# A nanobody against a Methanobacterium DUF2283 protein

Target, a DUF2283 domain-containing protein from Methanobacterium: MVVKEFEIKEHYDPIADSLYIRIIDDYEYLESIDLGENVILDFDKNHVPVALEIVDASRKLNVNPFSLKRIVEVTMQIRIKEETIKLHANLSVPVHNKQLKKPVDITAVNDVDIPQIQTNFATA

Starting nanobody, numbered sequentially along the chain: DVQLVESGGGLVQAGGSLRLSCAASGFTFSTYRMYWGRQAPGKGREWVSGIFPDGEPMAYASSVKGRFTISRDNAKNTLYLQMNNLKPEDTALYYCVKLKYRSIRGDGDGSDYYYWGQGTQVTVSS

The predicted pose of the binder on its target:
């Protein structure tokens, strides 16, 4: 299995309630795939996962938009196998002088010919 | 009914500039990321650029980076593409594009994730 490591940055739009997380490096966008559960995954031309969007993010994550604007850290792992796409992410947001970790876990069917890969993502 | 209507194409000399517009209706424009795509004669469709709902650019194709600028005006439900330093290889039909978000891949209905406009022709002469 190919394993890739990326640095990421996040951007939260409180008007659209959209949280976007992308690699810092330039990439050539190919397509987006709706994983369900308000999550959209972006791929580059080599079918490498390079970005993710959470729509209706404050409601989906049960986190105030104020806290989403102040995300401290994001870690994410995307594992594409022959039959499944698995996403695991943790977002660290500030609450009352503490950091609260909010997990996002999705398992979706891989019913397309996407190469097997694992990508690990972390904010700098 | 989603409608995406492109305009602003035309014939331009190499090195020139054009600004494309896309009037959008039938959805809450300000909450969707939007894209420009293009199709050159005899070639497949390719992505040009995307933009977040709040107006931050997402990415540009390497062939246009530094020359094209995507933008939007959410009050006017309009997407724009400023094209500078145009080259003959930029000749294409340019499309405004919206993601559907309606396909769930597990049901086998994932082949058409996009709404595409009718396009506006850009022709760059050498």
């Amino acid at each position: 299995m190919v394993v890739k490591e990326f640095e990421i940055k996040e951007h939260y739009d409180p008007i659209a309630d959209s949280l976007y997380i992308r690699i810092i490096d330039d990439y050539e966008y190919l397509e987006s795939i709706d994983l369900g559960e308000n999550v959209i995954l972006d791929f580059d031309k080599n079918h490498v996962p390079v970005a993710l969007e959470i729509v209706d993010a404050s409601r989906k994550l049960n986190v105030n938009p104020f806290s989403l604007k102040r995300i401290v850290e994001v870690t994410m792992q995307i594992r594409i196998k022959e039959e499944t796409i698995k996403l695991h992410a943790n977002l660290s947001v500030p609450v009352h002088n503490k950091q609260l970790k909010k997990p996002v876990d999705i398992t979706a069917v891989n019913d397309v010919d996407i190469p097997q890969i694992q990508t690990n993502f972390a904010t700098a | 009914d989603v409608q995406l209507v492109e305009s602003g194409g035309g014939l331009v000399q190499a090195g020139g500039s054009l600004r494309l517009s896309c009037a959008a209706s039938g959805f809450t424009f300000s909450t969707y990321r939007m894209y420009w795509g293009r199709q050159a004669p005899g070639k497949g469709r390719e992505w040009v650029s995307g933009i977040f709902p709040d107006g931050e650019p997402m990415a540009y194709a390497s062939s246009v980076k530094g020359r094209f600028t995507i933008s939007r005006d959410n009050a006017k439900n309009t997407l724009y593409l400023q094209m500078n330093n145009l080259k003959p290889e930029d000749t294409a039909l340019y499309y405004c594009v919206k993601l559907k978000y309606r396909s769930i891949r597990g049901d086998g209905d994932g082949s058409d994730y996009y709404y595409w406009g009718q396009g506006t022709q850009v022709t760059v002469s050498s």

All structures and binding effects here were predicted by computation, and none was measured.

## CDR3 and the target's Y29–I33 stretch

The first mutant made the binder swaps G108F+Y114W. G108 had no steady partner, while Y114 hydrogen-bonded to target Y29 and the backbone of target S32. The mutant scored below its parent, the starting design, and no reliable complex was predicted. Tryptophan lacks tyrosine's hydroxyl and may have broken those bonds, though the bulk added at 108 could also have mattered.

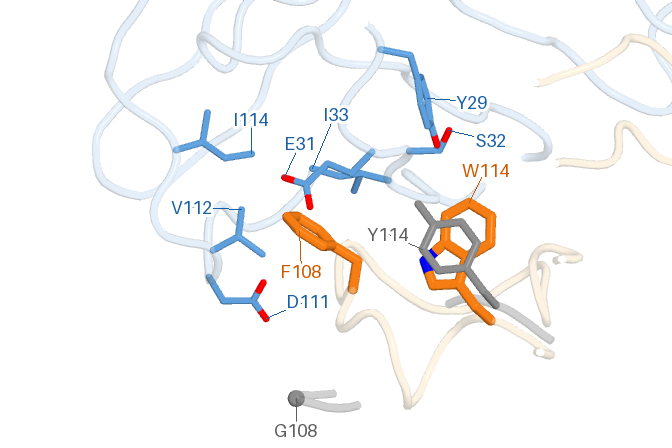
Y114W and G108F near target Y29, E31, S32 and I33, with old side chains in gray, new ones in orange and target residues in blue. Only one of the repeated predictions is pictured each time, with dashes for its possible hydrogen bonds; a bond that most other predictions lack is treated as absent in the text.

Next came P53G+I104L. P53, in CDR2, had rested against target A16, and I104 had made no lasting contact. This pair scored above the parent and took its place. L104 packed on target I33, G53 only grazed target D13, and binder E56 gained contact with target H11. A new hydrophobic contact and a more flexible CDR2 were both plausible reasons.

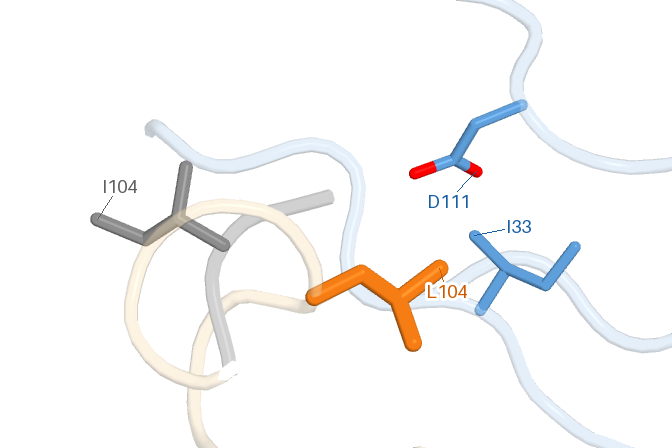
I104L with target I33 and D111.

## CDR2 and CDR1, facing H11, D13 and Y29

In E56N+M58R, the old glutamate had packed on target H11, and the methionine had lain against target Y20 while its backbone hydrogen-bonded to target R22. The result fell below the parent. N56 bonded to H11 through its backbone and binder P57 met H11 and Y20, but R58 found no stable partner and binder F52 left H11. A positive charge near R22 may have been unwelcome.

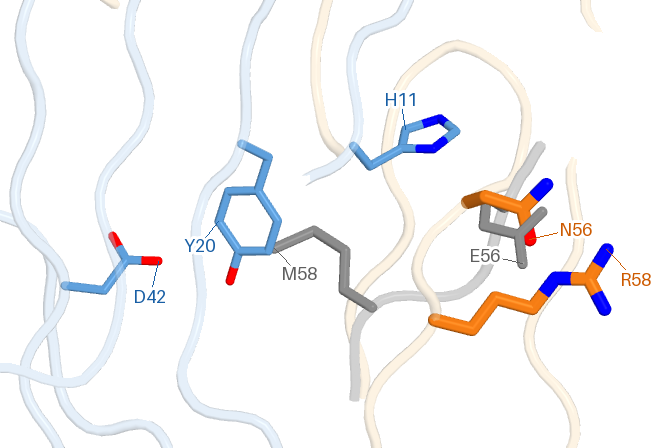
M58R and E56N with target H11, Y20 and D42.

G53A+D54G changed neighbors in CDR2. G53 had only brushed target D13, whereas D54 hydrogen-bonded to target H11 and, through its backbone, to D13, packing against that residue despite their like charges. The mutant scored far below the parent and gave no dependable pose. Losing the bond to H11 may have outweighed any relief from repulsion, or alanine may have strained the turn.

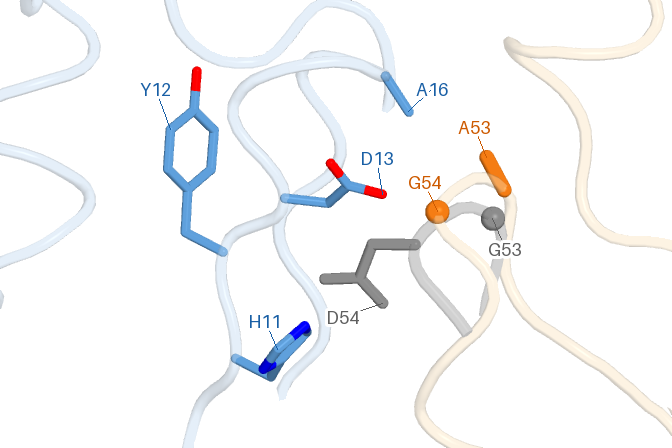
D54G and G53A with target H11, Y12, D13 and A16.

S30L+Y35R altered CDR1, where S30 had skimmed target I15 and A16, and Y35 had packed on target Y29. It landed far below the parent. L30 packed on I15 and R35 still lay against Y29, so the contacts did not explain the drop. One possibility was that a charged, flexible arginine replaced the aromatic ring poorly.

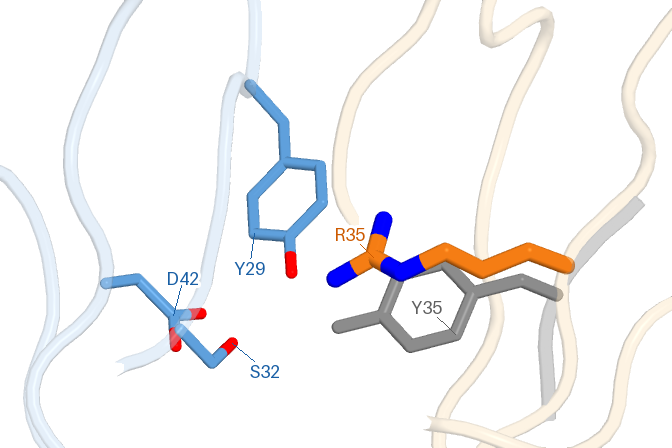
Y35R with target Y29, S32 and D42.

D54L+L99F replaced the aspartate that held target H11 and D13, along with a CDR3 leucine that only just reached target S32 and I40. It scored far below the parent, and the complex could not be modelled with confidence. Leucine is similar to aspartate in shape but cannot hydrogen-bond through its side chain, which offered one explanation. This mutant alone could not separate the swaps.

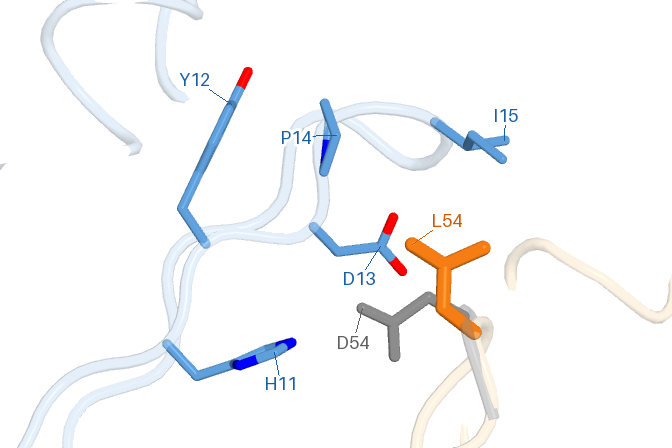
D54L with target H11, Y12, D13, P14 and I15.

With D54Y+S103Y, tyrosines replaced that same aspartate and a serine lightly touching target D34. The mutant came in far below the parent, with no trustworthy pose. Small, hydrophobic and aromatic replacements for D54 had now fared alike, suggesting that its short polar side chain mattered, although each had come with a second swap.

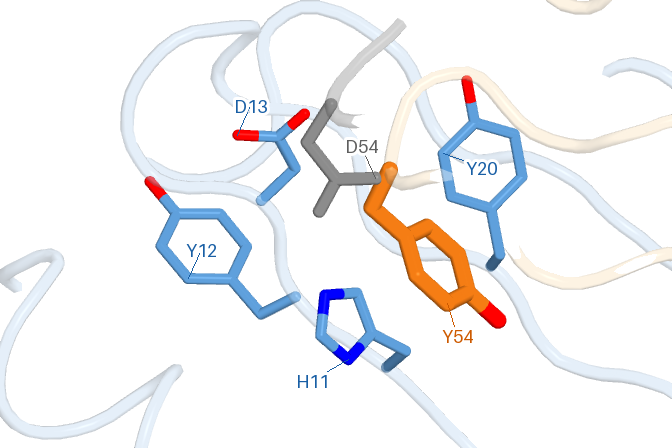
D54Y with target H11, Y12, D13 and Y20.

Y35A+Y114N removed two binder rings, Y35 from its packing on target Y29 and Y114 from its hydrogen bonds to Y29 and the target's S32 backbone. This combination scored below the parent. Neither smaller residue kept a steady contact, and binder F52 and M58 came away from target H11 and Y20, respectively. Gains elsewhere, including a bond from binder R33 to S32, apparently could not make up for leaving Y29 less enclosed.

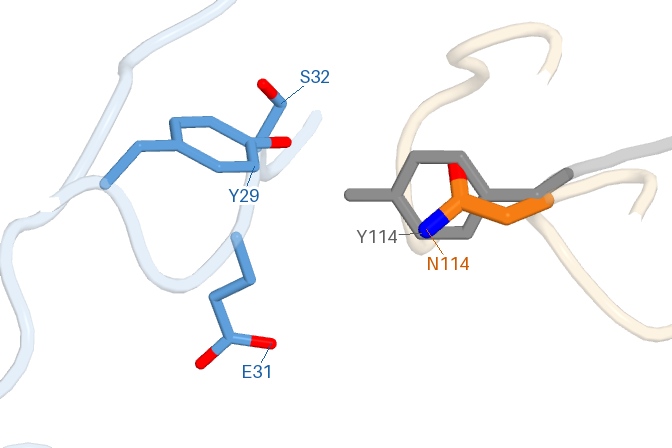
Y114N with target Y29, E31 and S32.

## Loop edges and the Y20, R22 and D42 surface

G53D+R105P changed two marginal contacts: G53 with target D13, and R105 with target V109. The mutant scored far below the parent, and its placement on the target was uncertain. An extra acid beside binder D54 and target D13 probably added repulsion, while proline could have distorted CDR3.

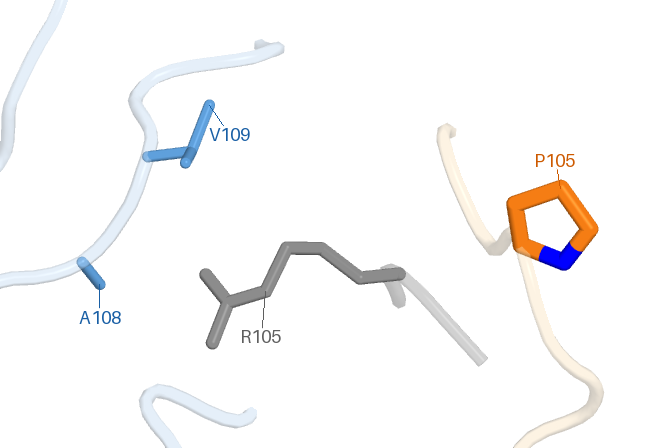
R105P near target A108 and V109, with the mutant laid onto the parent's pose.

M58E+S103H replaced the methionine at target Y20 and R22 and the serine at the edge of target D34. The outcome was far below the parent. E58 packed on and hydrogen-bonded to Y20, and H103 still only grazed D34. However, the binder shifted, R33 lost its salt bridge to target D42, and binder Y35 and W47 stopped packing on target Y29. The local hydrogen bond seemed poor compensation for those losses.

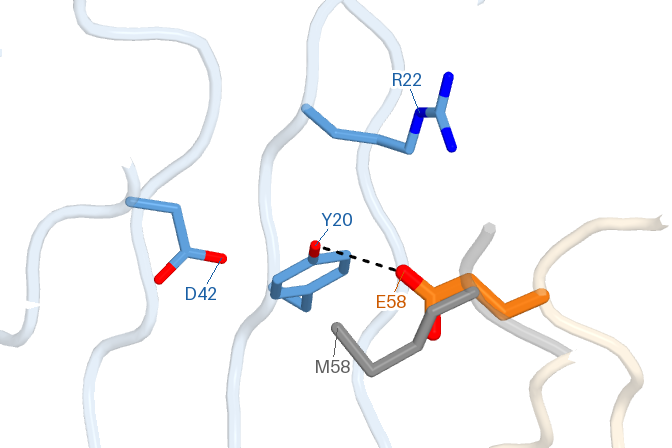
M58E with target Y20, R22 and D42.

In L99V+R102M, the leucine had sat loosely by target S32 and I40, and the arginine's backbone had hydrogen-bonded to target D34. The pair scored below the parent. V99 had no consistent contact, while M102 packed on target E31 and made a backbone-to-backbone bond with D34. Valine was probably too short to reach, and removing a positive charge near these acidic residues may also have hurt.

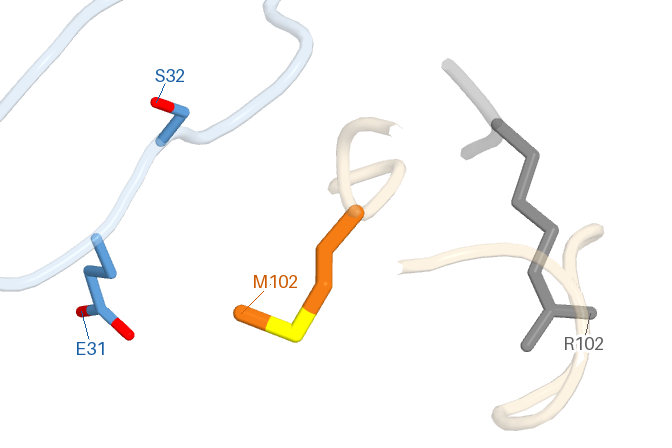
R102M with target E31 and S32, with the parent laid onto the mutant's pose.

R33G+M58L took out the arginine that formed salt bridges with target D42 and E53, and the methionine lying on target Y20. It scored far below the parent, with no credible complex. Stripping the positive partner from that acidic pair seemed a likelier cause than the conservative swap at 58, though neither was tested alone.

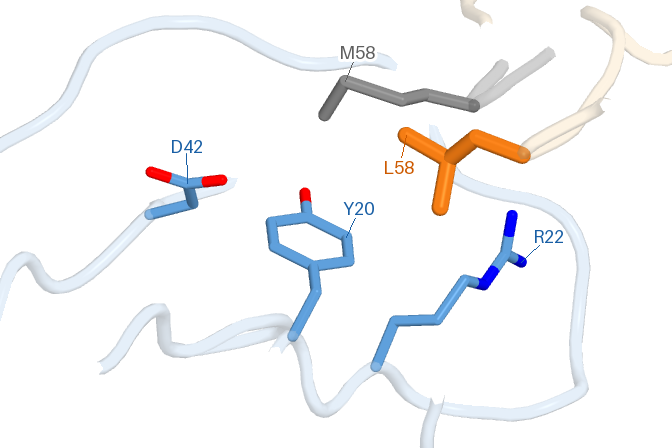
M58L with target Y20, R22 and D42.

## The S32 and I40 patch, and the Y20 flank

M58I+L99F again changed the methionine at target Y20 and R22, this time with the leucine that scarcely reached target S32 and I40. This mutant scored far above the parent and replaced it. F99 packed on S32 and I40, while I58 kept the backbone bond to R22 without packing on Y20. The pose shifted: binder Y35 hydrogen-bonded to target Y29, R33 bonded to S32, and D54 packed on target H11 as F52 left it.

The phenyl ring probably filled space that leucine had left open, although I58 may have shared the credit. The result also pointed to D54L as the likelier liability in D54L+L99F.

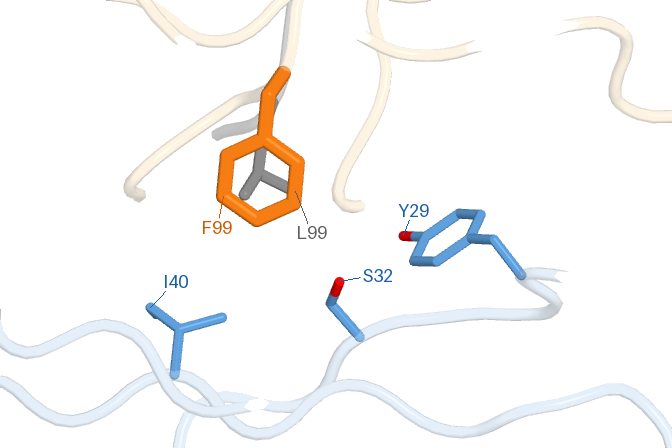
L99F with target Y29, S32 and I40.

F99W+Y113M enlarged the ring on target S32 and I40, and replaced a tyrosine that lay along target S32, I33 and D34 and bonded to the D34 backbone. It fell far below the new parent. W99 kept the packing and added hydrogen bonds to target Y29 and S32, but M113 made no steady contact. The binder moved, separating its Y101 from target E53 and breaking the bond between its Y35 and Y29. The loss of Y113, crowding by tryptophan, or both could have been responsible.

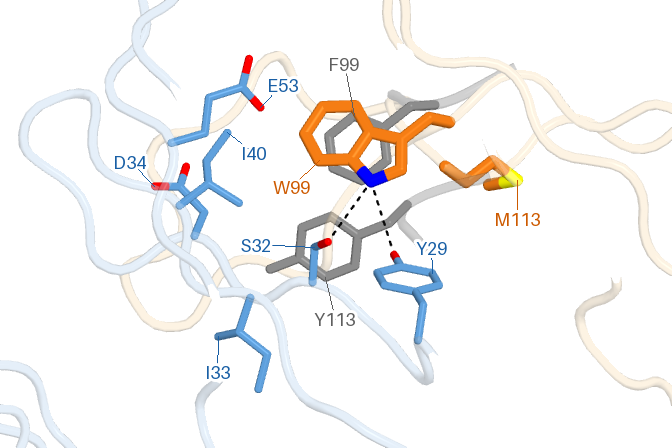
F99W and Y113M with target Y29, S32, I33, D34, I40 and E53.

F52G+I58P replaced the phenylalanine packed on target Y20 and the isoleucine whose backbone bonded to target R22. The mutant scored far below the parent and yielded no reliable pose. Glycine removed the aromatic contact, and proline restricts the backbone and has no amide hydrogen to donate, so either could have loosened this flank.

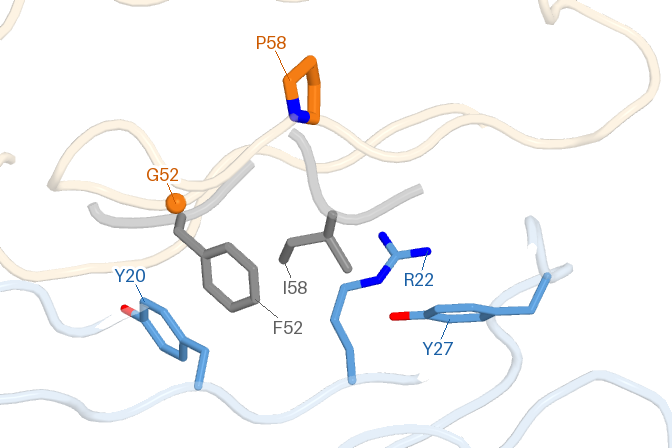
F52G and I58P near target Y20, R22 and Y27, with the mutant laid onto the parent's pose.

## The overall interface

The best design carried P53G+M58I+L99F+I104L and scored far above the start, with a confidently predicted interface.

Final sequence: DVQLVESGGGLVQAGGSLRLSCAASGFTFSTYRMYWGRQAPGKGREWVSGIFGDGEPIAYASSVKGRFTISRDNAKNTLYLQMNNLKPEDTALYYCVKFKYRSLRGDGDGSDYYYWGQGTQVTVSS

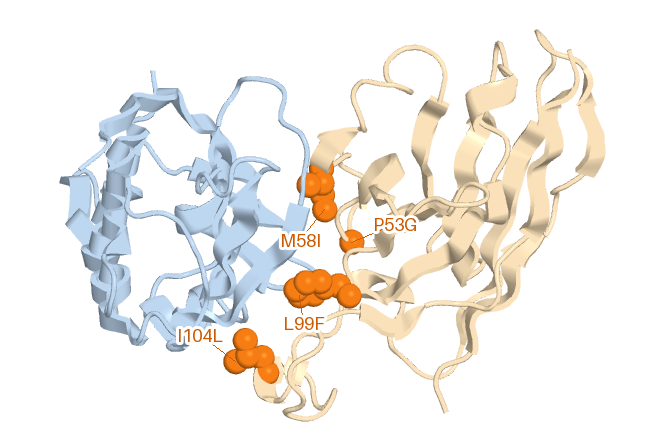
The whole final complex, with the target in pale blue, the binder in pale orange and side chains that differ from the start as orange spheres.

The predictions favored an aromatic binder surface along the target's Y29–D34 stretch: Y35, W47 and Y114 around Y29, Y113 along S32 to D34, and phenylalanine at 99 against S32 and I40. Binder Y101 covered target I40, E53 and V55, and L104 ended up against target N38 and V55.

Among polar contacts, they favored arginine at binder position 33 for target D42 and E53, and aspartate at 54 for target H11, despite nearby D13. In CDR2, the preferred arrangement was glycine at 53, phenylalanine at 52 on target Y20, and isoleucine at 58 with its backbone bonded to target R22. Framework S62 and K65 also held target E28 and D26, though neither was varied.

The predictions argued against replacing R33, D54 or the tyrosines at 35, 113 and 114, placing charge at 58, or putting proline at 58 or 105. Because every swap came paired, these preferences remained inferences. New local hydrogen bonds did not rescue mutants that shifted the binder off its established contacts.